# Substitutions in a nanobody against a DUF4352 protein

The target is a DUF4352 domain-containing protein from Bacillaceae.

Target sequence: MALKKYNSSNKEKKLTMEVHHFIKDNKVYIECIVTPDFQFNKGTTKKEGKGYLEVYNNGKKLDEFTSGAFILTNLPKGKNKIDIMLKYNDKSDYGLVKSFTVELD

Starting nanobody, numbered sequentially along the chain: QVQLVESGGGLVQPGRSLRLSCAASGYPISNLLTAWYRQAPGKQRELVASIFNADDTDYADSVKGRFTISRDNGKNTVYLQMNSLKPEDTAVYYCNVGIKGYWGQGTQVTVSS

Computed backbone of the complex, before any changes:
Amino acid sequence: MALKKYNSSNKEKKLTMEVHHFIKDNKVYIECIVTPDFQFNKGTTKKEGKGYLEVYNNGKKLDEFTSGAFILTNLPKGKNKIDIMLKYNDKSDYGLVKSFTVELD
Amino acid sequence: QVQLVESGGGLVQPGRSLRLSCAASGYPISNLLTAWYRQAPGKQRELVASIFNADDTDYADSVKGRFTISRDNGKNTVYLQMNSLKPEDTAVYYCNVGIKGYWGQGTQVTVSS
Repeated sequence: MALKKYNSSNKEKKLTMEVHHFIKDNKVYIECIVTPDFQFNKGTTKKEGKGYLEVYNNGKKLDEFTSGAFILTNLPKGKNKIDIMLKYNDKSDYGLVKSFTVELD
Repeated sequence: QVQLVESGGGLVQPGRSLRLSCAASGYPISNLLTAWYRQAPGKQRELVASIFNADDTDYADSVKGRFTISRDNGKNTVYLQMNSLKPEDTAVYYCNVGIKGYWGQGTQVTVSS
């Protein structure tokens, strides 16, 4: 089985989003890395290269973040499907979504 | 790729203070988990302090009240202020940035009477 090496030749520097997480003390620590040249911010106007994150738990909106590093607390016991969506500040979509599932006690 | 340069270690007497610095380049540390770890001879590396977003800090019980993690996002640098140092704090201190775990080279802290 051959693995395809991803080598982005980006004519307009298309954004990519990487999400990493871990669990400590029933909290979910999340790191969302958006490159290239992206800046998380607070605002109401759509601007390329700026925006925020919307986070969903089991399909229900949980919170919004204007930083790439944040913690989710007070999640229910059991399975939690977390969806992280990159948004423009006017709430329209970049079209980048990352998802993962965590089991909490 | 994140690059880290640690500094500020040294030899000090018990009760004294040191401030460690970890200067980062390549990505804003405001968007990453940043932490200090330490490893004493013959022991496993242990978490000392972490900072996640503006106000979420965590400390090992053995250093609470004595050590403070902070950062200056304008200088892309994280700090560890170490007060009331004890011989038990003797270790190599490492900066760790990002959940993927970029590590600094380590800086030696030696506390001896």

All structures and outcomes here are computed predictions, and none has been measured in the laboratory.

## Trial 1

The starting nanobody, the first template for substitution, receives p.Leu32Met in CDR1 and p.Phe52Asp in CDR2. Its Leu32 rests against target Glu31 and Ile33, and its Phe52 against target Tyr29, Ala69, Phe70 and Ile71.

Predicted affinity falls sharply, and the variant cannot be placed reliably on the target. A charged carboxylate is probably a poor replacement for a ring among nonpolar groups, although the methionine may contribute.

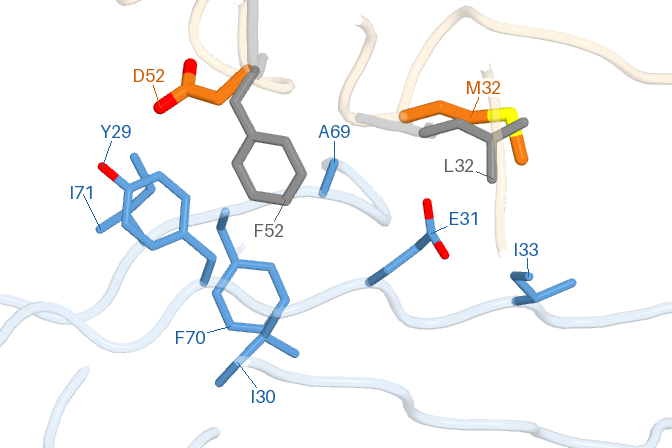
Binder p.Phe52Asp and p.Leu32Met, overlaid on the template's pose near target Tyr29, Glu31, Ile33 and Phe70, with old side chains gray, new ones orange and target residues blue. Each close-up shows one of several predicted models, with close polar atoms joined by dashes; the discussion ignores those that don't recur across predictions.

## Trial 2

This trial combines p.Ser30Tyr and p.Asn31Ile in CDR1 with p.Asp56Tyr in CDR2. Binder Asn31 lies against target Phe40 and Gly68, hydrogen-bonding to the latter's backbone. Binder Ser30 grazes target Ser67 and Ala69, while binder Asp56 grazes target Tyr29 and Ile71.

The result is a large fall in predicted affinity, with no dependable binding mode. Isoleucine cannot make the side-chain hydrogen bond, and two tyrosines may crowd the interface.

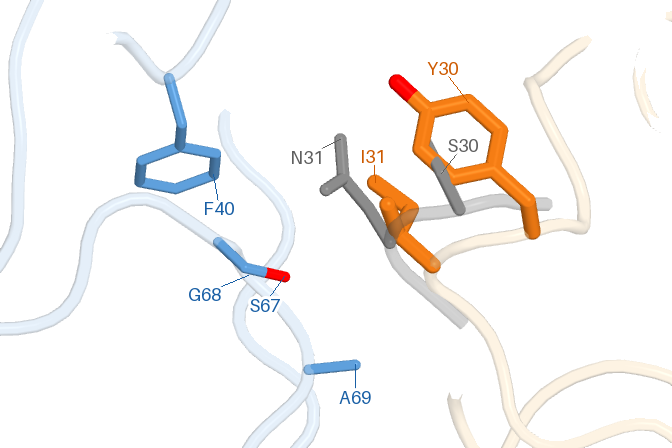
Binder p.Asn31Ile and p.Ser30Tyr beside target Phe40, Ser67, Gly68 and Ala69.

## Trial 3

The substitutions are p.Leu32Ile, p.Asn53Leu and p.Asp58Lys. Binder Leu32 contacts target Glu31 and Ile33. In CDR2, Asn53 skims target Ala69, Phe70 and Ile71, and Asp58 forms a salt bridge with target Lys24.

Predicted affinity falls steeply, leaving the orientation uncertain. Charge reversal is a plausible cause, since it sets one lysine opposite another, but its effect is not isolated.

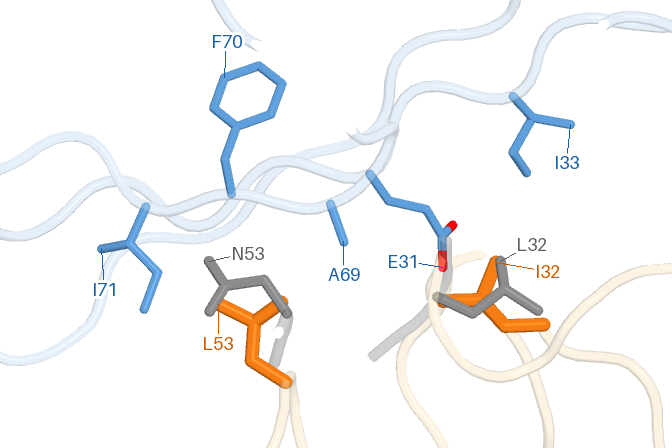
Binder p.Asn53Leu and p.Leu32Ile with target Glu31, Ile33, Ala69, Phe70 and Ile71.

## Trial 4

CDR1 takes p.Leu32Gly and p.Leu33Tyr, and CDR2 takes p.Thr57Val. Binder Leu32 leans on target Glu31 and Ile33. Binder Leu33 touches target Phe22 and hydrogen-bonds through its backbone to target Glu31, whereas binder Thr57 has no lasting contact.

Predicted affinity rises, and this variant becomes the template. Its Gly32 only brushes target Glu31 and Ala69, Tyr33 keeps the backbone bond, and Val57 remains unengaged. Elsewhere, binder Tyr27 gains a hydrogen bond to target Glu31, binder Pro28 reaches target Ile33, and binder Ile99 reaches target Ile30. Removing the side chain at 32 may let the loops settle more favorably, though the credit belongs to the combination.

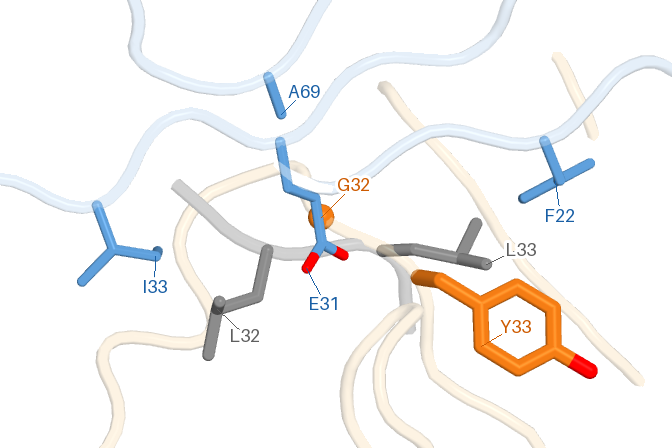
Binder p.Leu33Tyr and p.Leu32Gly near target Phe22, Glu31, Ile33 and Ala69.

## Trial 5

The new template receives p.Asn31Trp, p.Asp56Met and p.Ile99Arg. Its Asn31 now only skims target Ser67 and Ala69, while its Asp56 forms a salt bridge with target Lys24 and both touches and hydrogen-bonds to target Tyr29. In CDR3, Ile99 nestles against target His20, His21, Phe22, Ile30 and Glu31, with a backbone hydrogen bond to that glutamate.

Predicted affinity falls a long way, and no trustworthy complex emerges. Methionine gives up the salt bridge, and arginine probably fits badly where a compact nonpolar group sat.

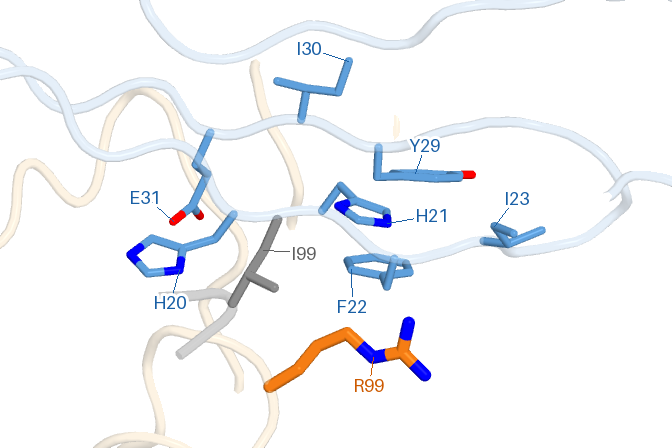
Binder p.Ile99Arg, overlaid on the template's pose among target His20, His21, Phe22, Ile30 and Glu31.

## Trial 6

Both p.Ser30Thr and p.Tyr33Trp lie in CDR1. Binder Ser30 grazes target Ala69, and binder Tyr33 bonds through its backbone to target Glu31.

Predicted affinity is essentially unchanged, so the template stays. Thr30 makes the same light contact, while Trp33 keeps the hydrogen bond and adds contact with target Phe22. A main-chain bond needs no particular side chain, which may explain why position 33 accommodates leucine, tyrosine and tryptophan.

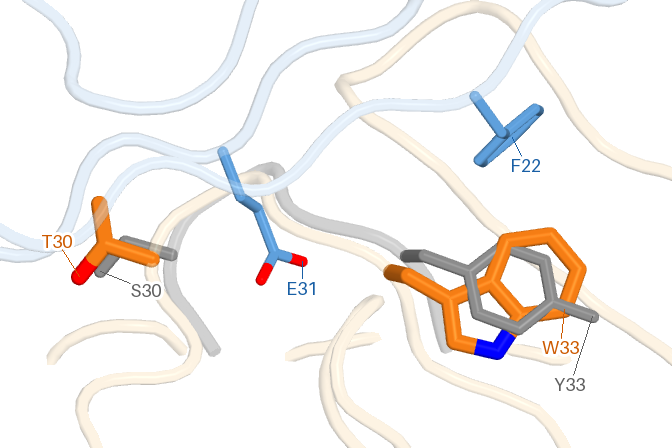
Binder p.Tyr33Trp and p.Ser30Thr, shown with target Phe22 and Glu31.

## Trial 7

In CDR2, p.Phe52Trp accompanies p.Asp56Leu. Binder Phe52 sits against target Tyr29, Ala69, Phe70 and Ile71, and binder Asp56 engages target Lys24 and Tyr29.

A steep fall in predicted affinity follows, without a reliable docking arrangement. Leucine can form neither of the aspartate's polar bonds, and the indole may be too large for the phenyl ring's place.

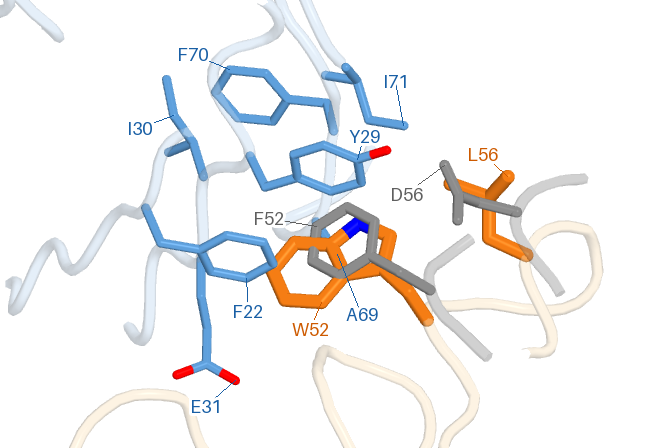
Binder p.Phe52Trp and p.Asp56Leu near target Tyr29, Ala69, Phe70 and Ile71.

## Trial 8

Here p.Ser30Ala is paired with p.Asp58Gln. Binder Ser30 is in glancing contact with target Ala69, and binder Asp58 shares target Lys24 with binder Asp56.

Predicted affinity falls, and the template is kept. Ala30 brushes target Ser67, Gln58 makes only faint contact with the lysine, and binder Asp56 loses its salt bridge too. Binder Asn31 picks up target Phe40 and Gly68, while target Ile30 trades binder Ile99 for Phe52. These new contacts apparently cannot make up for the lost charge pairing.

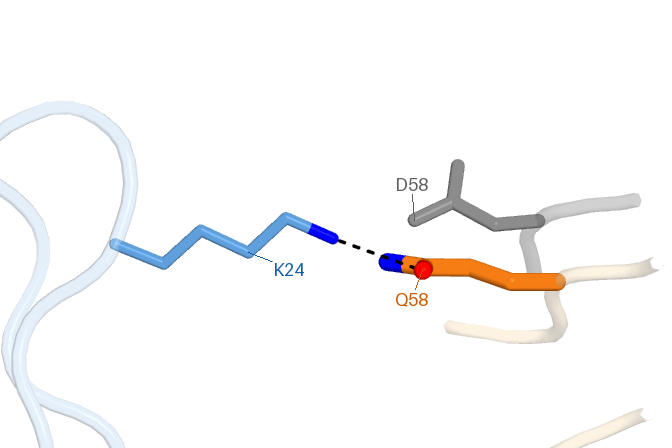
Binder p.Asp58Gln opposite target Lys24.

## Trial 9

The nanobody takes p.Tyr27Thr in CDR1 and p.Ile99Tyr in CDR3. Its Tyr27 hydrogen-bonds to target Glu31 and lies on target Ile33. Its Ile99 meets the target's His20–Phe22 strand, along with Ile30 and Glu31.

Predicted affinity falls heavily, and the binding geometry becomes doubtful. Threonine is probably too short to reach the glutamate, and tyrosine may overfill the isoleucine's site.

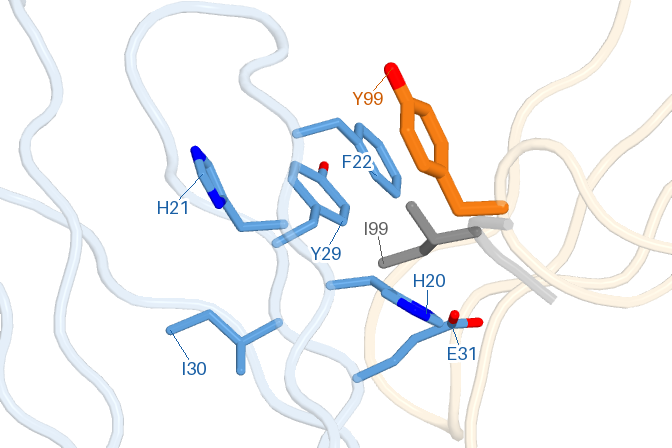
Binder p.Ile99Tyr among target His20, His21, Phe22, Ile30 and Glu31.

## Trial 10

This trial joins p.Pro28Leu to p.Phe52His. Binder Pro28, in CDR1, touches target Ile33, and binder Phe52 occupies the patch around target Tyr29 and Phe70.

The variant's predicted affinity falls far below the template's, with no well-defined placement. Histidine keeps a ring, but one that may be too small and polar for this patch. The leucine's share is unknown.

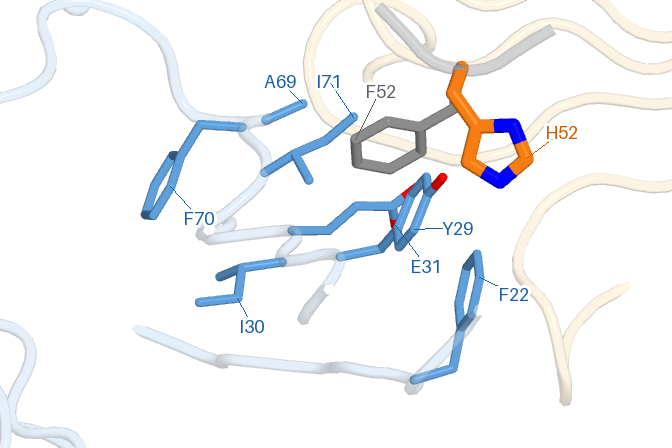
Binder p.Phe52His, overlaid on the template's pose near target Tyr29, Ala69, Phe70 and Ile71.

## Trial 11

Each CDR receives a substitution: p.Gly32Glu, p.Asp58Glu and p.Gly98Ala. Both binder glycines lightly touch target Glu31, Gly32 also brushes target Ala69, and binder Asp58 pairs with target Lys24.

Predicted affinity falls sharply, and the model finds no convincing fit. Position 58 retains its charge, so suspicion rests more on an acid at 32 repelling target Glu31, or on lost room and backbone freedom at the glycines.

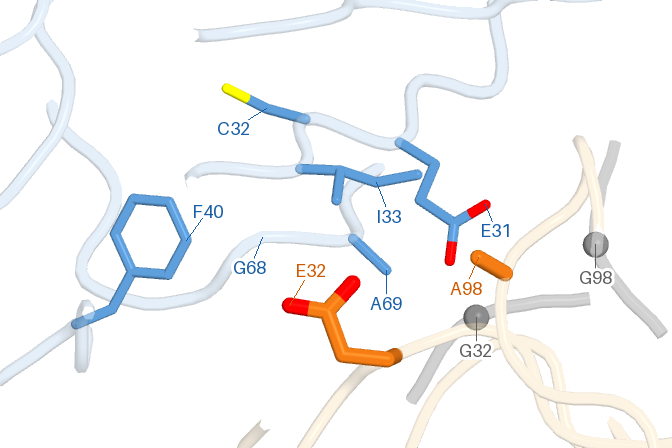
Binder p.Gly32Glu and p.Gly98Ala near target Glu31, Ile33 and Ala69.

## Trial 12

CDR1 receives p.Pro28Asp and p.Thr34Ser. Binder Pro28 rests on target Ile33, while binder Thr34 makes no persistent contact.

Predicted affinity rises substantially, and the variant is carried forward as the template. Neither new residue holds a steady contact with the target. Instead, binder Asn53 settles against target Ala69 and hydrogen-bonds to its backbone, and binder Lys100 forms a salt bridge with target Glu18. Local contacts therefore do not explain the gain; a change in CDR1 conformation may let the other loops seat better.

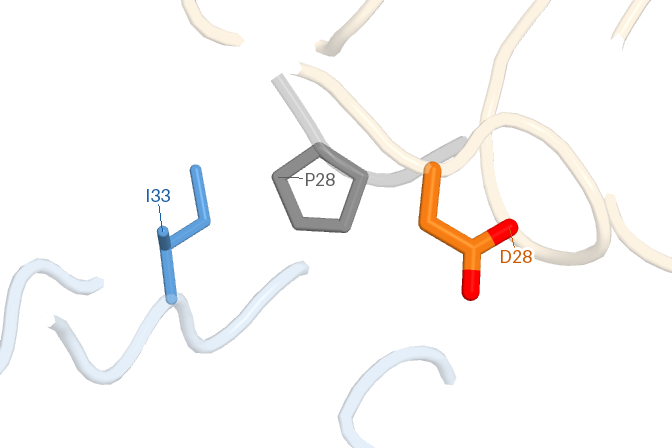
Binder p.Pro28Asp beside target Ile33.

## Trial 13

The substitutions are p.Phe52Glu, p.Asn53Ile and p.Ile99Leu. Binder Phe52 covers the patch around target Tyr29 and Phe70, binder Asn53 bonds to the backbone of target Ala69, and binder Ile99 lies against target His20–Phe22, Ile30 and Glu31.

There is a large fall in predicted affinity, and the complex is poorly determined. Charge on the nonpolar patch and loss of the asparagine's amide could each be responsible, so the conservative leucine cannot be judged alone.

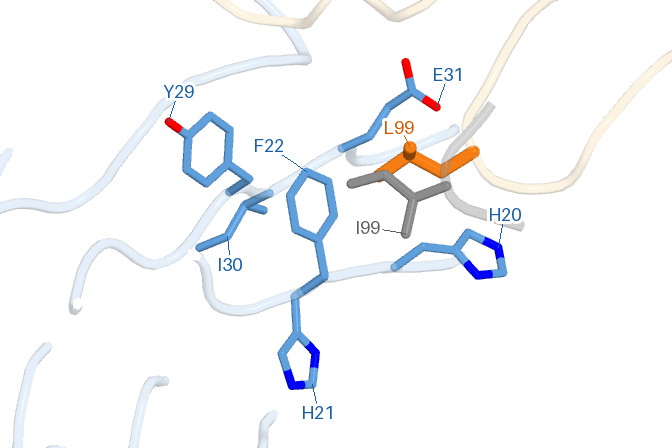
Binder p.Ile99Leu among target His20, His21, Phe22, Ile30 and Glu31.

## Trial 14

Adjacent CDR1 residues change in p.Asn31Lys and p.Gly32Ser. Binder Asn31 skims target Ser67 and Ala69, and binder Gly32 skims target Glu31 and Ala69.

Predicted affinity falls steeply, with no credible orientation. Such light contacts offer little explanation. The loop may now depend on a conformation that glycine adopts readily, or the lysine may be unwelcome.

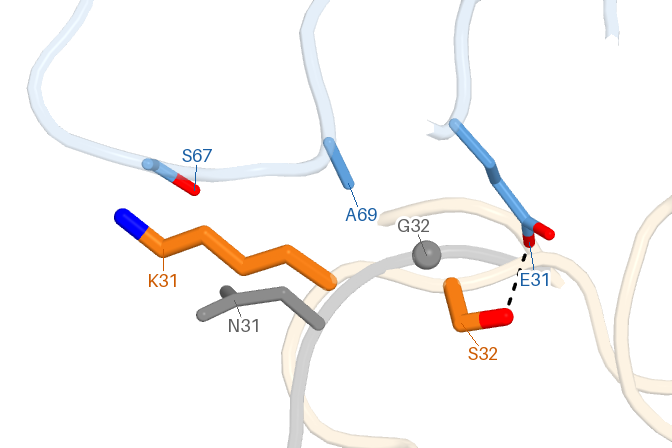
Binder p.Asn31Lys and p.Gly32Ser with target Glu31, Ser67 and Ala69.

## Trial 15

This variant carries p.Gly32Asn and p.Phe52Trp. Binder Gly32 grazes target Glu31 and Ala69, and binder Phe52 spans target Tyr29, Ala69, Phe70 and Ile71.

Predicted affinity falls sharply, although a complex is still modelled. Asn32 hydrogen-bonds to target Glu31 and touches target Ala69. Trp52 meets target Phe22 and Tyr29 but leaves the Ala69–Ile71 strand. Binder Tyr33 loses its backbone bond to target Glu31, and binder Asn53 lets go of target Ala69, while binder Lys100 gains a backbone bond to target Glu31 and contact with target Ile33. The added bulk seems to shift the nanobody into a poorer fit despite the new bonds.

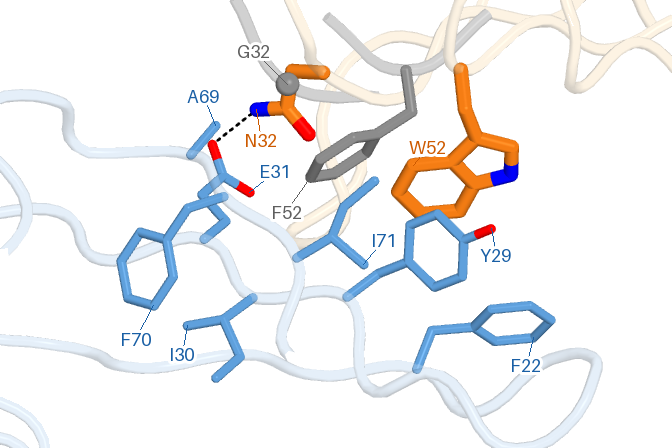
Binder p.Phe52Trp and p.Gly32Asn near target Phe22, Tyr29, Glu31 and Ala69.

## Trial 16

CDR2 takes p.Phe52Ile, p.Asn53His and p.Asp56Ile. Binder Phe52 contacts target Tyr29 and Ala69–Ile71, binder Asn53 bonds to the backbone of target Ala69, and binder Asp56 holds target Lys24 and Tyr29.

Predicted affinity falls by a wide margin, and the binding mode is unresolved. A flat ring, an amide and a carboxylate disappear together, probably undermining both shape and polar pairing.

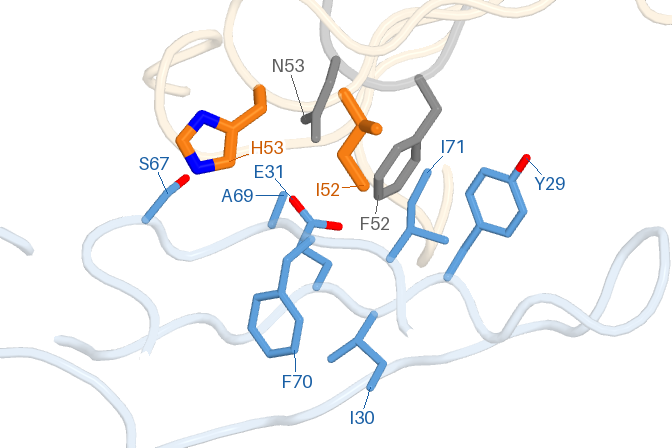
Binder p.Phe52Ile and p.Asn53His near target Tyr29, Ala69, Phe70 and Ile71.

## What the target asks of a binder

The best design is the template from trial 12, carrying p.Pro28Asp, p.Leu32Gly, p.Leu33Tyr, p.Thr34Ser and p.Thr57Val. Its interface is modelled with confidence, and its predicted affinity is far above that of the starting nanobody.

Final sequence: QVQLVESGGGLVQPGRSLRLSCAASGYDISNGYSAWYRQAPGKQRELVASIFNADDVDYADSVKGRFTISRDNGKNTVYLQMNSLKPEDTAVYYCNVGIKGYWGQGTQVTVSS

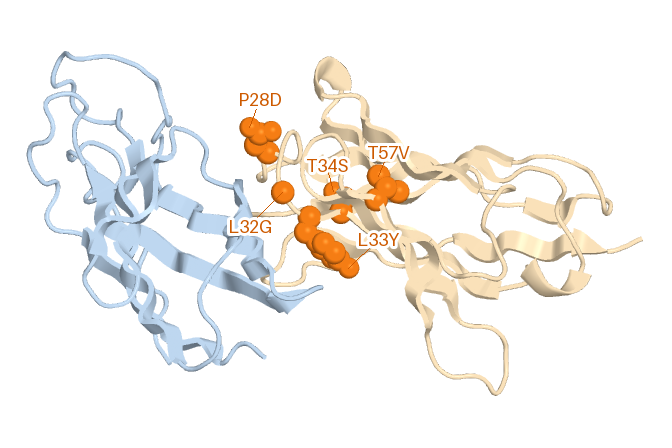
The final complex, with the target pale blue, the binder pale orange and side chains that differ from the start as orange spheres.

The predictions favor two nonpolar anchors on the target's strands: binder Phe52 against target Tyr29 and Ala69–Ile71, and binder Ile99 against target His20–Phe22, Ile30 and Glu31. Every variant replacing either fares much worse, though always with other substitutions present.

Around these anchors, the predictions favor matched polar groups. Binder Asp56 and Asp58 offer acids to target Lys24, with Asp56 also bonding to target Tyr29. Binder Lys100 supplies a base for target Glu18, and binder Asn53 an amide for the backbone of target Ala69. Target Glu31 takes hydrogen bonds from binder Tyr27 and from the backbones of binder residues 33 and 99. Binder position 33, beside target Phe22, accepts either tyrosine or tryptophan.

In CDR1, the predictions favor glycine at 32 and the Asp28–Ser34 combination, which seem to help indirectly. They disfavor restoring a side chain at 32, changing the size or polarity of either anchor, and removing the negative charges that face target Lys24.